The binder covered a mostly helical face of a Streptomyces anti-anti-sigma factor, where exposed hydrophobic side chains lay among polar and charged ones, bordered by loops.

Target sequence: MDRSDHWPGIGASYARGPLWVIELKGDFDHENVESVAQATALAFRMHEGPVAFDMKALTFCDSSLLNHVLRVARQRRLLLVAVPQQAMRVFELTGTCDYLEMCDSVAEAVGRAARNDG

Starting binder, a three-helix miniprotein of 63 residues: MTEYEREVLELIQETAKRKGKKLYSVARQQIDNFADFVKAIPDEKSIRFVEVAKSIEKEYPNQ

The predicted pose of the binder on its target:
Amino acid sequence: MDRSDHWPGIGASYARGPLWVIELKGDFDHENVESVAQATALAFRMHEGPVAFDMKALTFCDSSLLNHVLRVARQRRLLLVAVPQQAMRVFELTGTCDYLEMCDSVAEAVGRAARNDG
Amino acid sequence: MTEYEREVLELIQETAKRKGKKLYSVARQQIDNFADFVKAIPDEKSIRFVEVAKSIEKEYPNQ
């Protein structure tokens, strides 16, 4: 049984240092954003600290994913990693950039989440 | 049409083309997706985005 088929677009979901990291892959819209919600619910059950969405492999999103991302950000410190330009355009057009914390890499996000400046 | 409105239309058109959906359907989905955010955080640009999406929904019926 391949249960990963029930979470299309979700790669690895794992703890790293103070973070729980959820990898997003491919295209997201209203038809498959439920996968991100399921992965987020697991992260919330397994982890009480900051969460990261690793967007390196994200190829497309619209406001469906962004809506979920914003809801998560209201509940936990959320870091977005390697946001591609297409997603950035969505954030800018919707006026949401100022409400999102972004990093270039998981390693950088780990450092920020540890609350240490070094 | 303003430059901002054109950029929003282009985003919706790209989404529609990529997903094989009609423009009004995509515009409606943007409106619905942002309802909770705008209600919670009424940012001027987010409100404007929704207003433009509503205008696009009305202008492109069944497209």
């Amino acid at each position: 049984m391949d249960r990963s088929d029930h979470w299309p677009g979700i790669g690895a979901s794992y703890a790293r240092g103070p973070l729980w990291v959820i990898e997003l892959k491919g295209d997201f819209d209203h038809e498959n954003v439920e996968s991100v919600a399921q992965a987020t619910a697991l992260a919330f059950r397994m982890h009480e600290g900051p969460v990261a969405f690793d967007m390196k492999a994200l190829t497309f999103c619209d406001s469906s994913l962004l809506n979920h991302v914003l809801r998560v950000a209201r509940q936990r410190r959320l870091l977005l990693v390697a946001v591609p330009q297409q997603a950035m355009r969505v954030f800018e057009l919707t006026g949401t950039c100022d409400y999102l914390e972004m990093c270039d890499s998981v390693a950088e996000a780990v450092g920020r989440a540890a609350r240490n400046d070094g | 049409m303003t430059e901002y409105e054109r950029e929003v239309l282009e985003l919706i058109q790209e989404t529609a083309k990529r997903k094989g959906k009609k423009l009004y359907s995509v515009a409606r989905q943007q409106i619905d997706n942002f309802a909770d955010f705008v209600k919670a955080i009424p940012d001027e640009k987010s409100i404007r985005f929704v207003e433009v999406a509503k205008s696009i929904e009305k202008e492109y019926p069944n497209q």

The structures and binding effects described here were all computed, and none has been tested by experiment. Each variant was compared with the parent sequence, the best design up to that point.

## Variant 1: Helices 1 and 2

Y4F/N33D was predicted to bind about as well as the parent sequence, which was kept. Binder F4 still packed against target L93 but lacked the tyrosine's hydrogen bond to its backbone. Binder D33 hydrogen-bonded to target S63 and the S64 backbone, while giving up the asparagine's contact with N67.

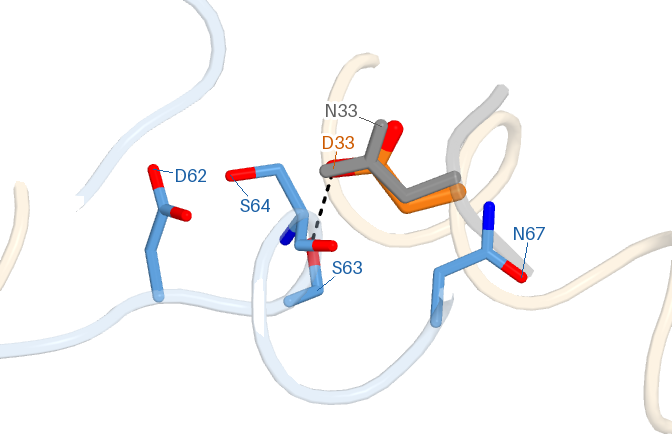
N33D near target S63, S64 and N67, with the old side chain gray, the new one orange and target residues blue. Here and below, any dashes link polar atoms that lie close in one sampled model; the text goes by what most predictions agree on, which may be fewer bonds.

## Variant 2: Helix 1

Predicted binding was worse with E7V/K19H. Binder K19 had formed salt bridges with target D27 and D29 and touched F60, whereas histidine, shorter and mostly neutral, reached only D29. Since binder V7 still touched target L93, the lost charge pairing was a plausible cause.

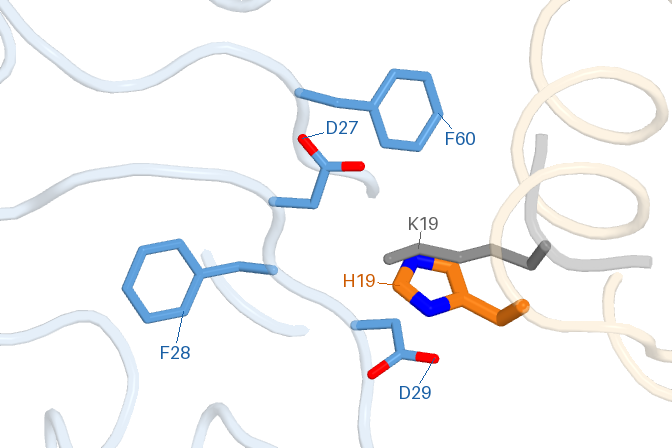
K19H with target D27, D29 and F60.

## Variant 3: Helices 1 and 3

T15I/K45L left predicted binding essentially unchanged and was not adopted. Binder I15 added target D62 to the threonine's contact with F60. Binder L45 stayed against target G95 but lost the lysine's packing on L93 and hydrogen bond to the E92 backbone.

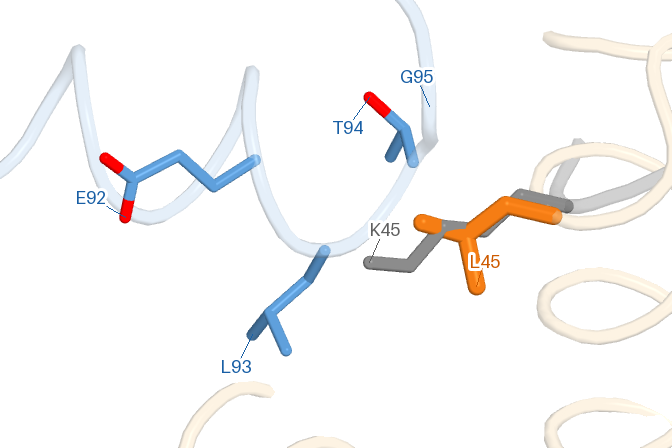
K45L with target E92, L93 and G95.

## Variant 4: Helices 2 and 3

F34V/E57M was predicted to bind better and became the parent sequence. Binder F34 had touched target S63, L66, T94 and T96, of which valine kept only T94. Position 57 made no lasting target contact as either residue. The contacts did not explain the gain, and neither replacement was tried alone.

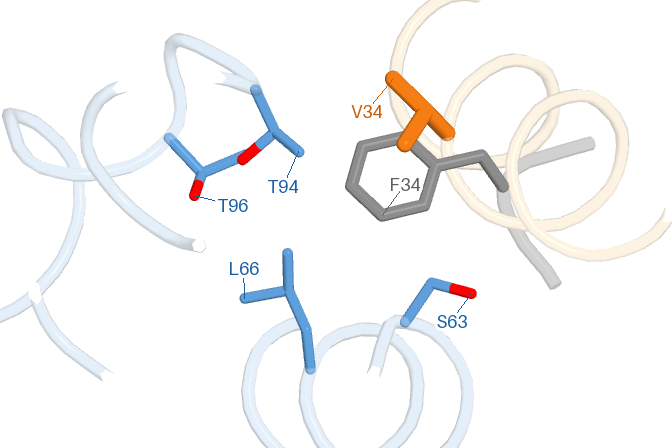
F34V with target S63, L66, T94 and T96.

## Variant 5: All three helices

The prediction for L11Q/D36E/S46T was far worse binding. Binder Q11 put a polar amide against target L93, where leucine had offered a hydrophobic partner. Binder E36 kept the salt bridge to target R71 and added a hydrogen bond to N67, and binder T46 still bonded to the target T94 backbone. However, binder E7 and V34 lost their packing on target L93 and T94, respectively, suggesting a disturbed fit.

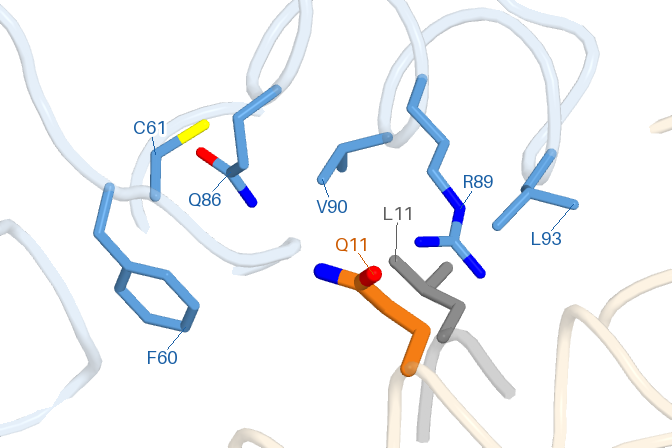
L11Q with target R89, V90 and L93.

## Variant 6: Helix 2

N33A/F37Y was also predicted to bind far worse. Alanine at binder position 33 stayed against target S63 and N67 but could not make the side-chain hydrogen bond to S63. Binder Y37 kept the phenylalanine's contacts with target L70, T96 and Y99 while bringing a hydroxyl into that largely hydrophobic patch. Either change could have been costly.

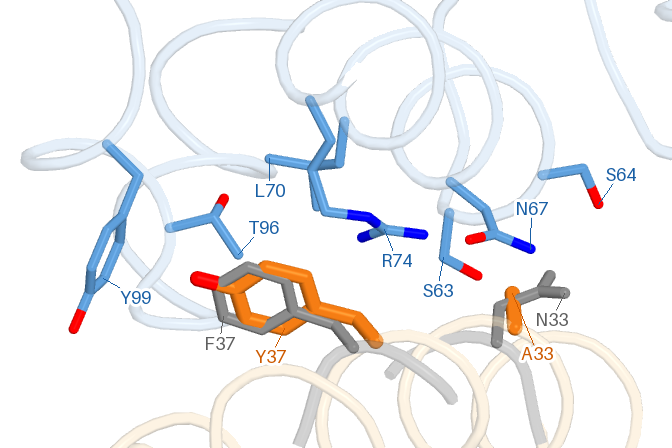
N33A and F37Y with target S63, N67, L70, T96 and Y99.

## Variant 7: Helices 2 and 3

Q29L/S46T weakened predicted binding. Binder L29 lay against target H30 as glutamine had, and binder T46 preserved the hydrogen bond to the target T94 backbone. As in variant 5, binder V34 lost contact with T94, so the threonine's extra methyl may have hindered a close approach.

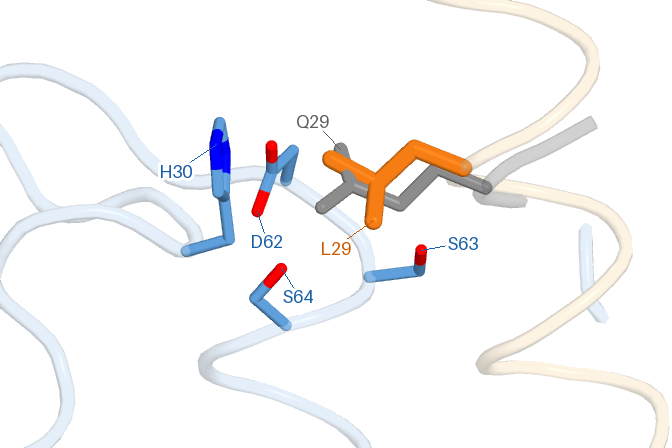
Q29L with target H30, D62, S63 and S64.

## Variant 8: Helices 1 and 2

With E7D/T15L/F37T, the binder was predicted to bind worse. Its T37 hydrogen-bonded to target N67 and touched L70 but no longer reached T96 or Y99, and losing the ring's coverage probably mattered. Binder D7 lost a backbone hydrogen bond involving target R89, L15 added packing on target D62, and the salt bridge from binder D36 to target R71 disappeared.

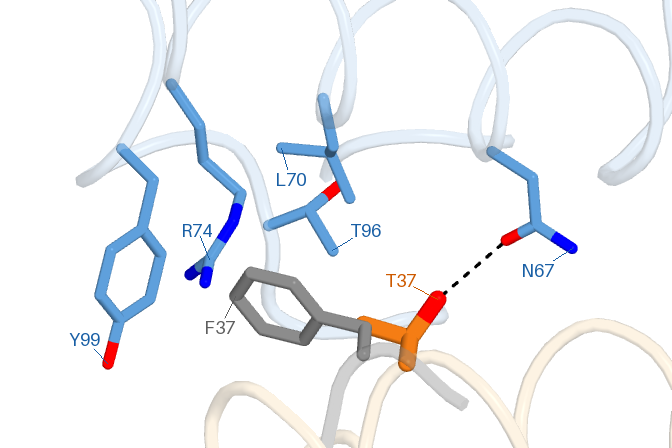
F37T with target N67, L70, T96 and Y99.

## Variant 9: Helices 2 and 3

Far worse binding was predicted for D36E/F49M. Binder E36 again reached target N67 as well as R71, and M49 touched target L93 in addition to T94. Meanwhile, binder F37 moved off target Y99 toward L66 and N67, and V34 left target T94. The longer acid may have displaced helix 2, although it was never tested alone.

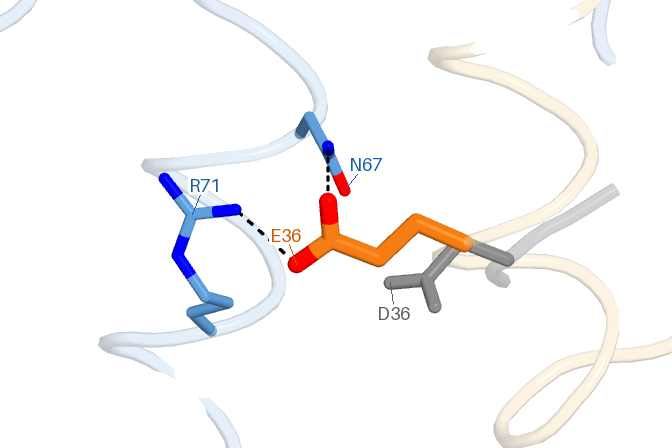
D36E with target N67 and R71.

## Variant 10: Helix 1 and a loop

E10D/I41R was predicted to bind worse than the parent sequence. Shortening binder E10 broke its salt bridge with target R89, apparently leaving the carboxylate out of reach. Binder R41 still rested on target Y99, but brought a charge to what had been a hydrophobic contact.

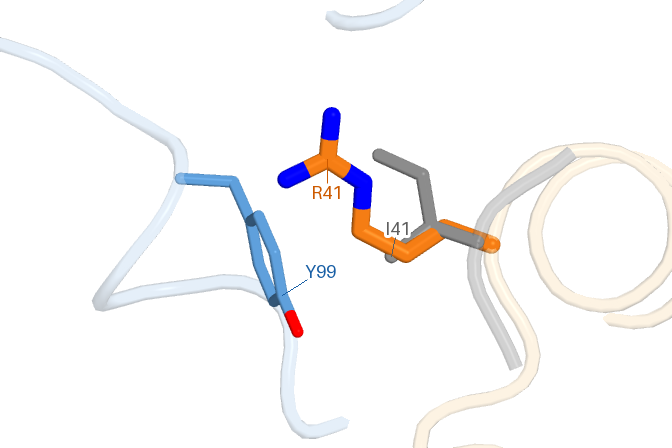
I41R with target Y99.

## Variant 11: All three helices

Combining E7Q/F37Y/S46A lowered predicted affinity. Binder A46 lacked the hydroxyl that had bonded to the target T94 backbone and scarcely reached that residue. Binder Q7 lost the backbone hydrogen bond involving target R89. Binder Y37 kept its packing and gained a hydrogen bond to the target G95 backbone, which evidently did not rescue the combination.

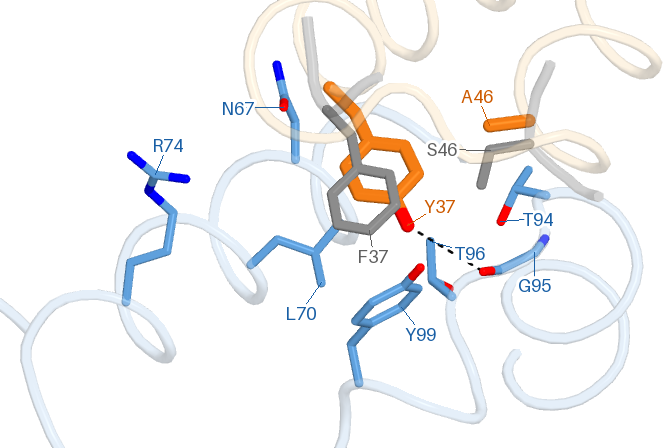
F37Y and S46A with target L70, T94, G95, T96 and Y99.

## Variant 12: Helices 1 and 2

E7Y/N33L was expected to bind far worse. Binder L33 sat against target S63 and S64 and had a backbone hydrogen bond involving N67, but lost the bond to S63. Together with variant 6, this suggested that the site needed a polar partner. Binder Y7 still touched target L93 but lost the backbone bond involving R89, and may have shared the cost.

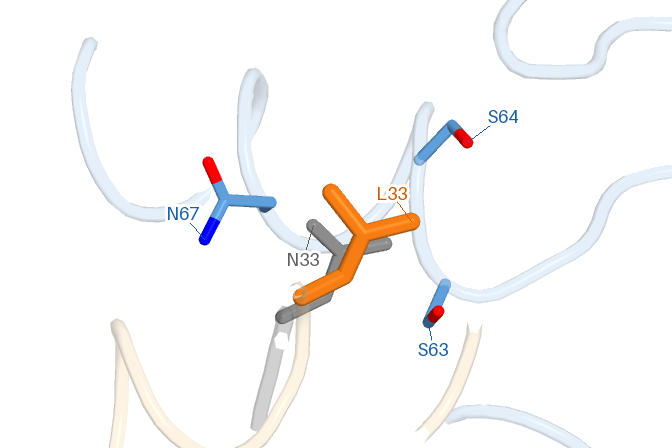
N33L with target S63, S64 and N67.

## Variant 13: Helix 1 and a loop

V8I/D43V made little difference to predicted binding and was set aside. Binder I8 packed against target L93, which valine had only grazed. Binder V43 lost the aspartate's hydrogen bond to target Y99 but packed on Y99 and G95, while F37 slipped off Y99. Gains and losses may have balanced.

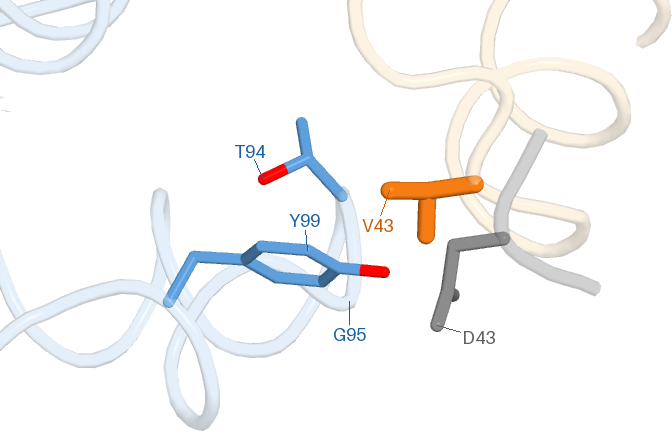
D43V with target G95 and Y99.

## Variant 14: Position 33

N33D alone was predicted to bind better and was carried forward. Binder D33 kept the asparagine's contacts with target S63 and N67 and added a hydrogen bond to the S64 backbone. These serines begin a target helix, where free backbone NH groups and the helix dipole tend to favor a carboxylate. In variant 1, Y4F or the earlier parent sequence may have masked this benefit.

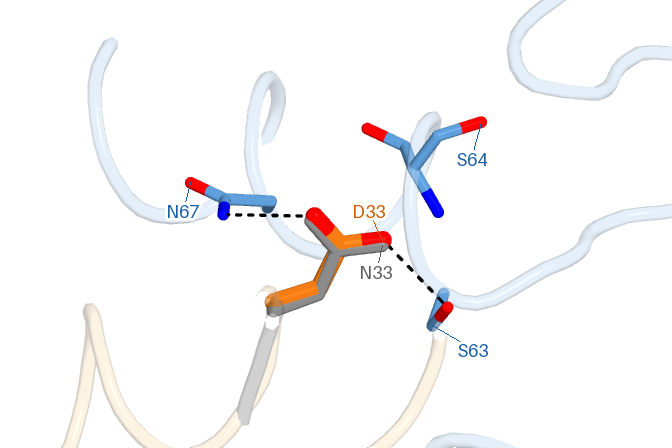
N33D with target S63, S64 and N67.

## Variant 15: Position 34

Predicted binding stayed about level with V34L, so valine remained. Binder L34 packed on target T94 just as valine had. Elsewhere, binder K45 gained a bond to the target E92 backbone and F49 reached target L93, while A40 lost target R74. The larger side chain offered no clear advantage.

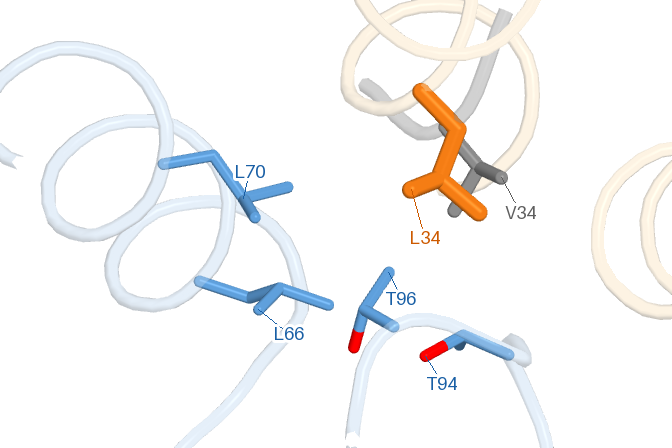
V34L with target L66, L70, T94 and T96.

## Variant 16: Helices 1 and 2

I12L/R18Y/Q30Y was predicted to bind better and was adopted. Binder Y18 replaced the arginine's salt bridge to target D27 with a hydrogen bond and packed on both D27 and F60. Binder Y30 extended the glutamine's contact with target S63 to D62 and T94, and neighboring Q29 gained hydrogen bonds to target D62, S63 and S64. Position 12 had no persistent target contact before or after. The broader coverage plausibly outweighed losses that included binder K19's salt bridge to target D27, but no single replacement could be credited.

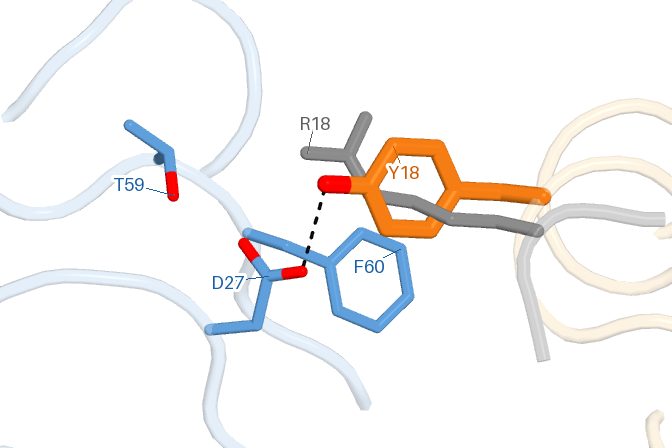
R18Y with target D27, T59 and F60.

## The resulting design

The best design carried I12L/R18Y/Q30Y/N33D/F34V/E57M. It was predicted to bind far better than the starting binder, with a confidently modeled interface.

Final sequence: MTEYEREVLELLQETAKYKGKKLYSVARQYIDDVADFVKAIPDEKSIRFVEVAKSIMKEYPNQ

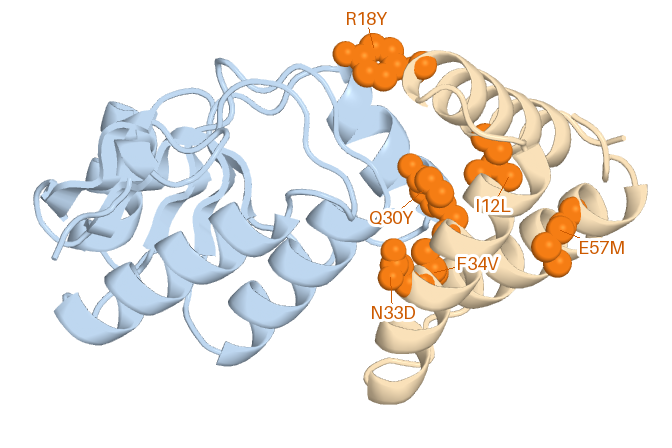
The final complex, with the target pale blue, the binder pale orange and side chains that differ from the start shown as orange spheres.

## What this target wants from a binder

The predictions favored polar partners for target D62, S63 and S64. The clearest case was aspartate at binder position 33, with Q29 and Y30 alongside it in the final design. Next to this site, they favored hydrophobic coverage: binder F37 on target L70, T96 and Y99, I41 on Y99, L11 on L93, and F49 on T94. Valine or leucine sufficed at binder position 34.

Around the rim, the favored design paired binder E10 and E14 with target R89, and D36 with target R71. Binder Y18 and K19 covered target F60 and the nearby aspartates, while the small hydroxyl side chain of S46 bonded to the target backbone at T94 and G95.

The predictions argued against nonpolar residues at binder position 33, a longer acid at 36 or a shorter one at 10, polar replacements at 11, 37 or 41, histidine at 19, and threonine or alanine at 46. These cautions all came from combined replacements, so each remains an inference. Added contacts alone were a poor guide, since several variants gained them and were still predicted to bind worse.